The target is shufflon protein B from Enterobacteriaceae. Its binding site spans several strands and adjoining loops, and the binder is a helical miniprotein of 81 residues.

Target sequence: MKDVTDVHGAAEPIDFHEPDWHWPPCQSGSWKNAGKGDIEIVKVTASKLRWPGATATCPMGKKVIGGGAECSSGIGFIWLVRSIPVNNNAWYGYCDTTERIIGKITVHAICQ

Starting binder sequence: HNYGFTEAELRRLYSRMYDVLEQFERQNPDPDPGSAAGRADARAEEVFYDLQTGEADDPGAKLRELRRLLEQLERVLAAQQ

This is the structural model for those sequences.
Amino acid sequence: MKDVTDVHGAAEPIDFHEPDWHWPPCQSGSWKNAGKGDIEIVKVTASKLRWPGATATCPMGKKVIGGGAECSSGIGFIWLVRSIPVNNNAWYGYCDTTERIIGKITVHAICQ
Amino acid sequence: HNYGFTEAELRRLYSRMYDVLEQFERQNPDPDPGSAAGRADARAEEVFYDLQTGEADDPGAKLRELRRLLEQLERVLAAQQ
């Protein structure tokens, strides 16, 4: 599996005909151009004793428009204390625990 | 199943690795990921996580690898004294 997920904005629900209100075939192109380009999700993982942290950085030329992070240990006792954008082009996550355990953080940056 | 380790051996291995990782992080707060020591640290934490969570595909092999990484990191720490 590739480390980076490409999202094709051209396949958006333009063809999805939900009742009435949705994305009309507004040729203003504004709806079609809302994505500005393909959305790409960058995923990074890191394992570390107690306090894993990681930064998922968007490819050159893309900006971060969202993200998230997950802390895991397989036995609980670890929690997310930071999940924030940095430098307009990355997402940072950081985990904390009171236990002597190896934790793993997974960070996703949604890039456009 | 202990994969060729007694319970006491496993407990000692895990305890030693925790101690070594803590010491390594104190002495190397921003390790160069391209260095042998930085790679060993990162790999040890990855392997140990897999063992801790039951996600290791071949736990016996991972335990032997963890032991090798422990010895490597201990040598790094000794050389830093």
């Amino acid at each position: 599996m590739k480390d980076v997920t490409d999202v094709h904005g051209a396949a958006e629900p333009i063809d999805f005909h939900e009742p009435d209100w949705h994305w009309p075939p507004c040729q203003s192109g504004s709806w079609k151009n809302a994505g500005k380009g393909d959305i790409e999700i960058v995923k990074v993982t890191a394992s570390k004793l107690r306090w894993p942290g990681a930064t998922a950085t968007c490819p050159m030329g893309k900006k971060v428009i969202g993200g998230g992070a997950e802390c895991s240990s397989g036995i609980g006792f670890i929690w997310l204390v930071r999940s924030i954008p940095v430098n307009n082009n990355a997402w940072y996550g950081y985990c904390d625990t009171t236990e002597r355990i190896i934790g793993k953080i997974t960070v996703h940056a949604i890039c456009q | 199943h202990n994969y060729g380790f007694t319970e006491a051996e496993l407990r000692r291995l895990y305890s030693r690795m925790y101690d070594v990782l803590e010491q390594f992080e104190r002495q190397n707060p921003d390790p160069d990921p391209g260095s042998a020591a930085g790679r060993a640290d990162a790999r040890a934490e990855e392997v140990f996580y897999d063992l801790q969570t039951g996600e290791a595909d071949d736990p016996g092999a991972k335990l032997r690898e963890l032991r090798r990484l422990l010895e490597q990191l201990e040598r790094v720490l000794a050389a830093q004294q």

Every structure and binding verdict here comes from computation, not experiment. Each variant is compared with the baseline, the best design so far.

## Tyr49→Asp

The binder's Tyr49, in helix 2, hydrogen-bonds to target Ser72 and rests against Ser73, Ile102, Gly103 and Lys104. Is Tyr49→Asp worth making?

Probably not; binding is predicted to fall sharply. No reliable pose emerges, perhaps because a short, charged side chain cannot cover the surface the ring did.

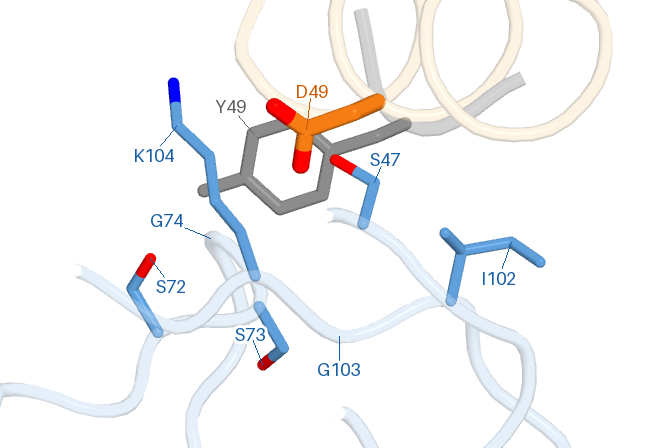
Tyr49→Asp laid onto the earlier pose, with the old side chain gray, the new one orange and target residues, including Ser72 and Ile102, blue. Here and below, any dashes link polar atoms that lie close in one sampled model; the text follows the consensus of the predictions, so the two can differ.

## Glu45→Asn

In helix 2, the binder's Glu45 lies against target Ser47 and Lys48 and hydrogen-bonds to the backbone of Lys48 and Leu49. Would Glu45→Asn loosen the grip?

No, the predicted grip tightens greatly, and this becomes the baseline. Asn45 keeps the packing and the bond to target Leu49. Elsewhere, binder Glu55 gains a salt bridge to target Lys104, while binder Gln52 loses its bonds to the target backbone. A shorter, neutral side chain may fit this strand better.

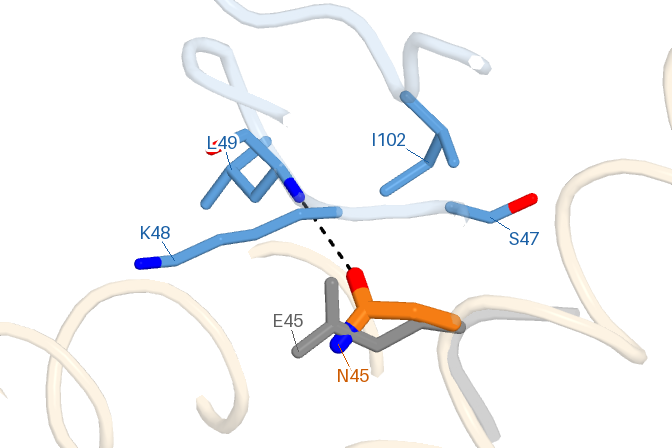
Glu45→Asn beside target Ser47, Lys48 and Leu49.

## Tyr49→Trp

Is Tyr49→Trp, which enlarges the binder's ring against target Ser73 and Ile102 through Lys104, worth pursuing?

No, it is predicted to bind far worse. The binder cannot be placed with confidence, suggesting that the ring's size and shape matter as well as its aromatic character.

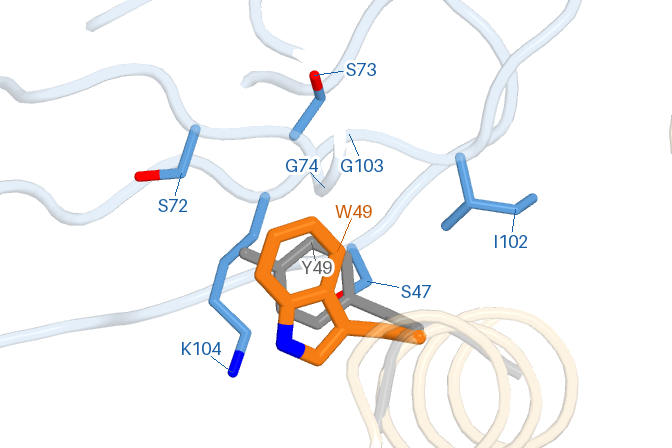
Tyr49→Trp near target Ser72, Ser73 and Ile102.

## Tyr18→Gly

The binder's Tyr18, in helix 1, touches target Leu49, Arg100, Ile101 and Ile102. Would Tyr18→Gly pay off?

Probably not; weaker binding is predicted. Gly18 only grazes target Leu49 and Arg100. Binder Gln52 regains its backbone bonds, but binder Glu55 loses its salt bridge. Glycine likely leaves a gap and may also make the helix less stable.

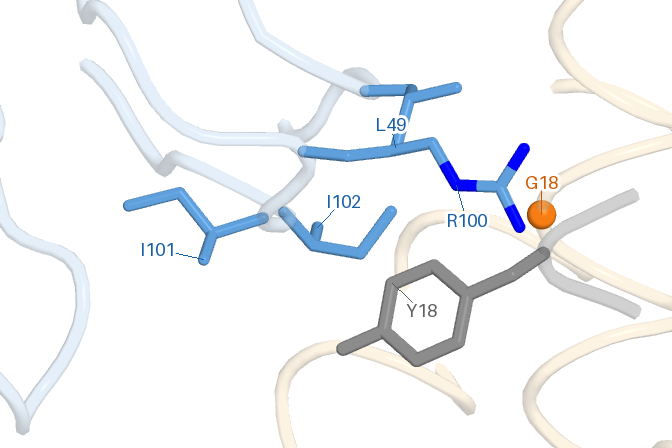
Tyr18→Gly with target Leu49, Arg100, Ile101 and Ile102.

## Glu55→Lys

From a loop, the binder's Glu55 pairs with target Lys104. If Glu55→Lys were made, would the binder lose grip?

Yes, its modelled grip loosens. Lys55 finds no lasting partner, although binder Gln52 again bonds to the target backbone. The likely cost is trading an attractive charge pair for like charges.

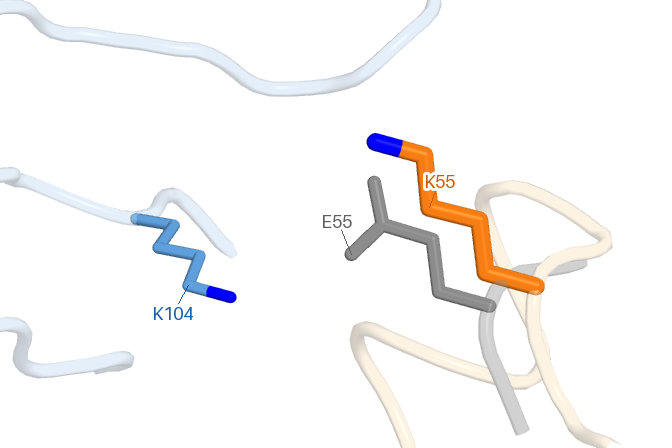
Glu55→Lys near target Lys104.

## Asn45→Trp

The binder's Asn45 sits against target Ser47 and Lys48 and bonds to the Leu49 backbone. Does Asn45→Trp merit pursuing?

No, its computed binding is much poorer. No dependable pose is found, plausibly because tryptophan is too bulky to fit between helix 2 and the target strand.

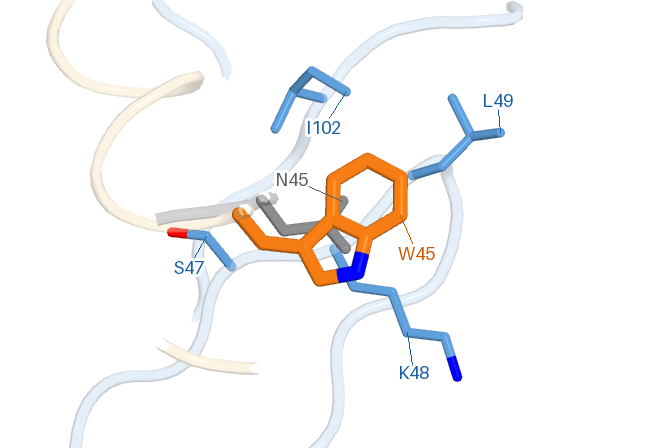
Asn45→Trp beside target Ser47, Lys48 and Leu49.

## Tyr49→Gln

What about Tyr49→Gln, replacing the binder's ring that bonds to target Ser72 and covers Ile102 through Lys104?

A steep drop in binding is predicted, with no trustworthy pose. Glutamine can form hydrogen bonds, so the missing ingredient is probably the ring's flat face.

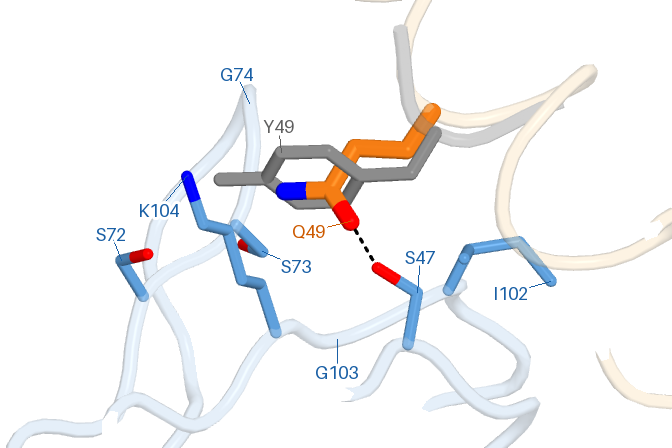
Tyr49→Gln near target Ser72, Ile102 and Lys104.

## Asn45→Ala

Would Asn45→Ala, trimming the binder side chain that meets target Ser47, Lys48 and the Leu49 backbone, cost any grip?

No, the grip is expected to tighten, making this the baseline. Ala45 lacks the hydrogen bond but touches target Ser47, Lys48 and now Ile102. Binder Met17 also reaches Ile102, while binder Tyr18 and Tyr49 lose touch with it. A compact fit seems to matter more here than the bond.

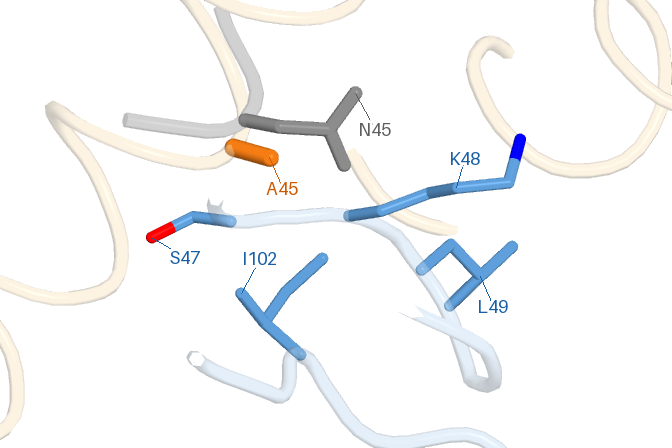
Asn45→Ala with target Ser47, Lys48 and Ile102.

## Glu25→Asp, Ala45→Asn and Gln52→Val

The binder's Glu25, in helix 1, contacts target Lys48 and Leu49. In helix 2, its Ala45 meets target Ser47, Lys48 and Ile102, and its Gln52 skims target Ser73 and Ile75. Are Glu25→Asp, Ala45→Asn and Gln52→Val worth pursuing together?

Yes, the variant is predicted to bind better and becomes the baseline. Binder Asp25 and Asp41 form salt bridges with target Lys48, and Asn45 restores the bond to the target's Leu49 backbone. Binder Val52 and Tyr49 settle against target Ile102 as binder Met17 leaves it. Charge pairing and nonpolar packing may both help, but no single edit can take the credit.

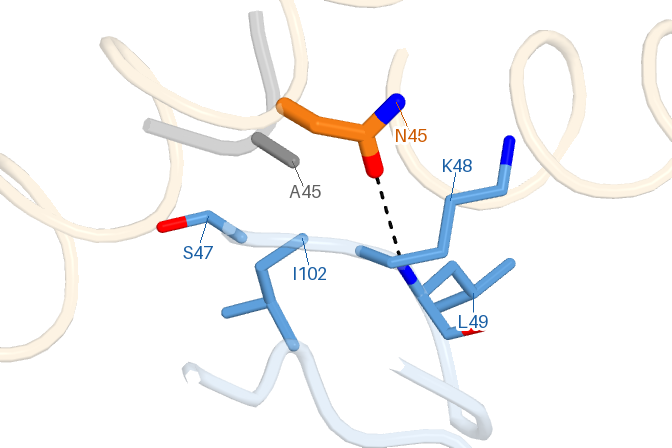
Ala45→Asn beside target Ser47, Lys48, Leu49 and Ile102.

## Glu46→Lys

The binder's Glu46, in helix 2, only brushes target Ser47. Is Glu46→Lys worth a try?

Probably not; predicted binding falls heavily. Lys46 brushes the same serine, so the contacts do not explain the result. Longer-range repulsion from the site's positive residues is one possibility.

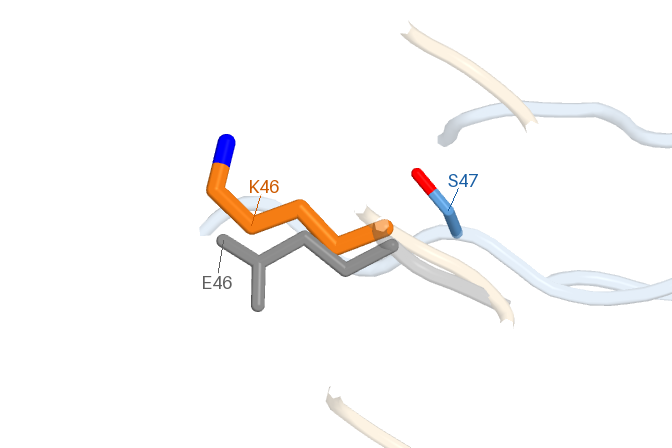
Glu46→Lys near target Ser47.

## Leu21→Tyr, Asn45→Asp and Tyr49→Gln

The binder's Leu21, in helix 1, leans on target Leu49. Its Asn45 bonds to that residue's backbone, and its Tyr49 to target Ser72. With Leu21→Tyr, Asn45→Asp and Tyr49→Gln, would the grip slacken?

Yes, the computed grip weakens drastically, leaving no convincing pose. Tyr49→Gln was already damaging alone and could account for this, so the other edits cannot be judged.

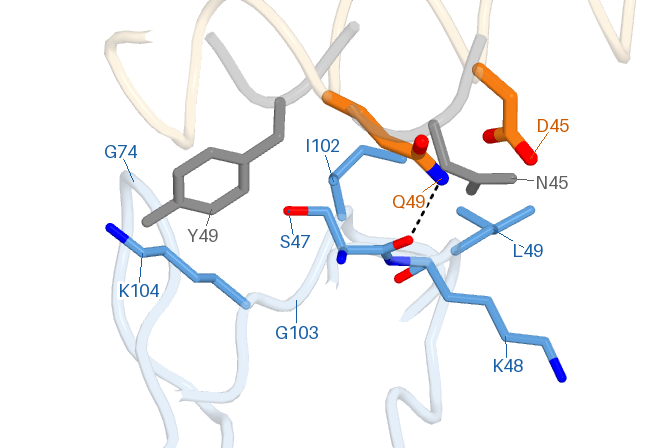
Tyr49→Gln and Asn45→Asp with target Lys48, Leu49 and Ile102.

## Tyr49→Glu

The binder's Tyr49 now spans target Ser47, Ser72, Ser73 and Ile102 through Lys104. Is Tyr49→Glu worth pursuing?

No, it is expected to bind far worse. Glu49 hydrogen-bonds to target Ser47 and touches Ile102 but gives up the rest, and binder Asn45 and Val52 lose packing too. The ring may help seat its neighbours.

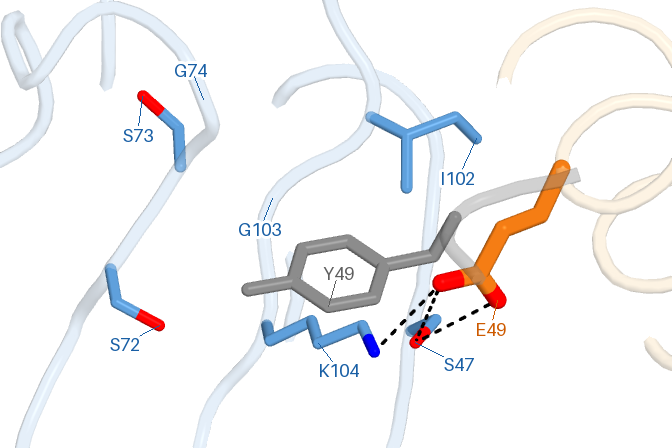
Tyr49→Glu near target Ser47, Ser72 and Ile102.

## Glu22→Asp

In helix 1, the binder's Glu22 touches target Leu49 and forms a salt bridge with Arg100. Is Glu22→Asp worthwhile?

Not for binding; little change is expected, and the baseline stays. Asp22 keeps those contacts and adds a bridge to target Arg50. Negative charge seems to matter more than length.

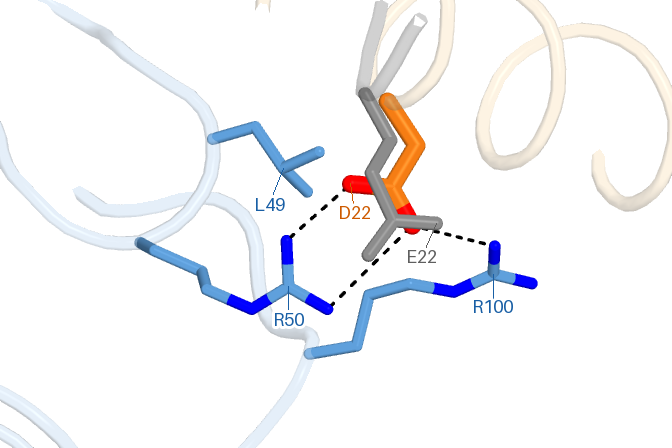
Glu22→Asp with target Leu49, Arg50 and Arg100.

## Asp25→Asn, Phe48→Leu and Tyr49→Phe

The binder's Asp25 pairs with target Lys48, while its Phe48 and Tyr49 cover target Ile102 from helix 2, the tyrosine also bonding to target Ser72. Would Asp25→Asn, Phe48→Leu and Tyr49→Phe weaken the grip?

No, the predicted grip is about the same, so the baseline stands. Binder Asn25 hydrogen-bonds to target Lys48 and the Leu49 backbone. Binder Leu48 and Phe49 still cover target Ile102, though binder Val52 slips off it. The tyrosine hydroxyl looks dispensable, but the edits could offset one another.

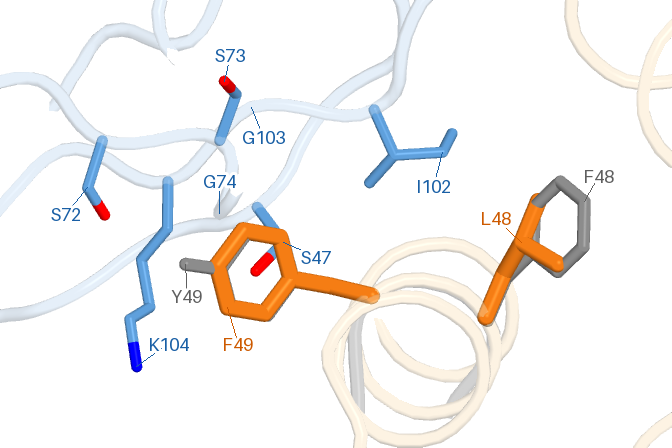
Tyr49→Phe and Phe48→Leu near target Ser72, Ile102 and Lys104.

## Glu22→Arg

Is Glu22→Arg, at the binder position touching target Leu49 and paired with Arg100, worth following up?

No, modelled binding is far weaker, and the pose is uncertain. The new arginine probably repels target Arg100 and nearby Arg50.

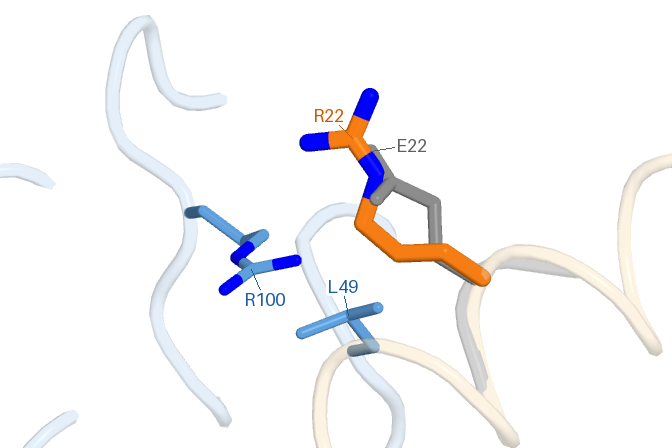
Glu22→Arg laid onto the earlier pose, beside target Leu49 and Arg100.

## Leu21→Val, Asn45→Glu and Glu55→Ser

The binder's Leu21 and Asn45 both meet target Leu49, and its Glu55 pairs with target Lys104. Is it worth combining Leu21→Val, Asn45→Glu and Glu55→Ser?

Probably not; a loss of binding is predicted. Val21 still reaches target Leu49 and Glu45 adds a salt bridge to target Lys48, but Ser55 has no stable contact. Earlier variants make positions 45 and 55 plausible causes, though neither is isolated here.

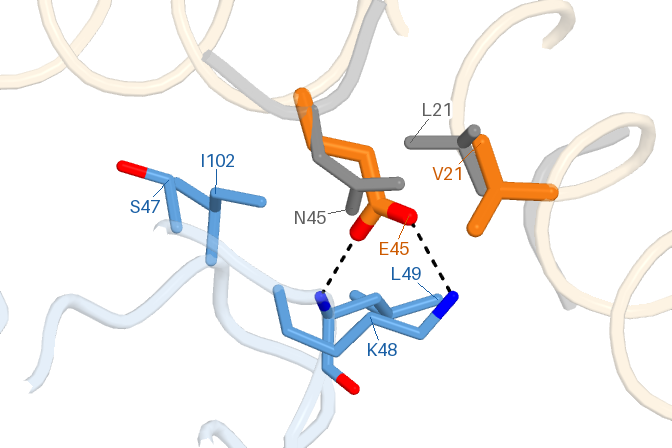
Asn45→Glu and Leu21→Val with target Ser47, Lys48 and Leu49.

## Leu21→Glu

The binder's Leu21 makes a nonpolar contact with target Leu49. If Leu21→Glu were made, would the grip suffer?

Yes, it is predicted to loosen greatly. Glu21 still touches target Leu49 and pairs with Lys48, but binder Asp19 loses its bridge to target Arg100. The new salt bridge probably cannot repay the cost of putting a charge against a nonpolar patch.

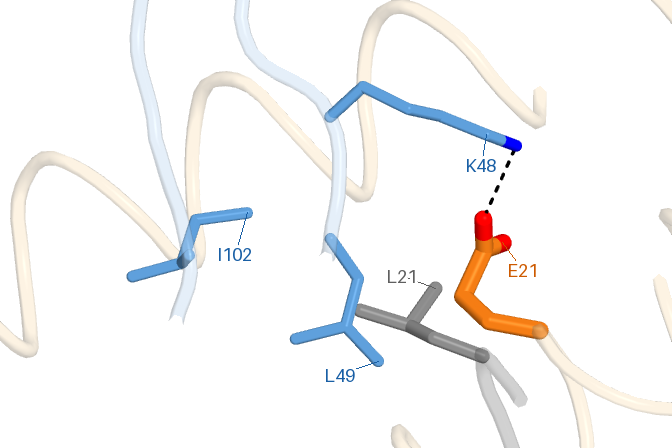
Glu21, from the Leu21→Glu edit, beside target Lys48, Leu49 and Ile102.

## What does this target want from a binder?

The best design differs from the start by Glu25→Asp, Glu45→Asn and Gln52→Val. It is predicted to bind far better, with a confidently modelled interface.

Final binder sequence: HNYGFTEAELRRLYSRMYDVLEQFDRQNPDPDPGSAAGRADARANEVFYDLVTGEADDPGAKLRELRRLLEQLERVLAAQQ

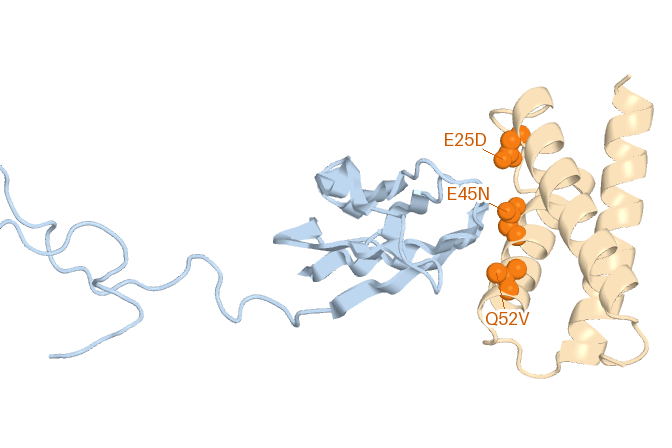
The final complex, with the target pale blue, the binder pale orange and side chains that differ from the start as orange spheres.

The predictions favor nonpolar cover for target Leu49 and Ile102, supplied by binder Tyr18, Leu21, Phe48 and Val52. Binder position 49 does best with tyrosine, or possibly phenylalanine, and position 45 with a compact residue such as asparagine or alanine. Around this core, they favor acidic side chains: binder Asp19 and Glu22 (or Asp22) for target Arg100, binder Asp25 and Asp41 for target Lys48, and binder Glu55 for target Lys104.

On the binder, the predictions argue against positive charge at 22, 46 or 55, tryptophan at 45 or 49, an acid or glutamine at 49, glycine at 18, and glutamate at 21 or 45.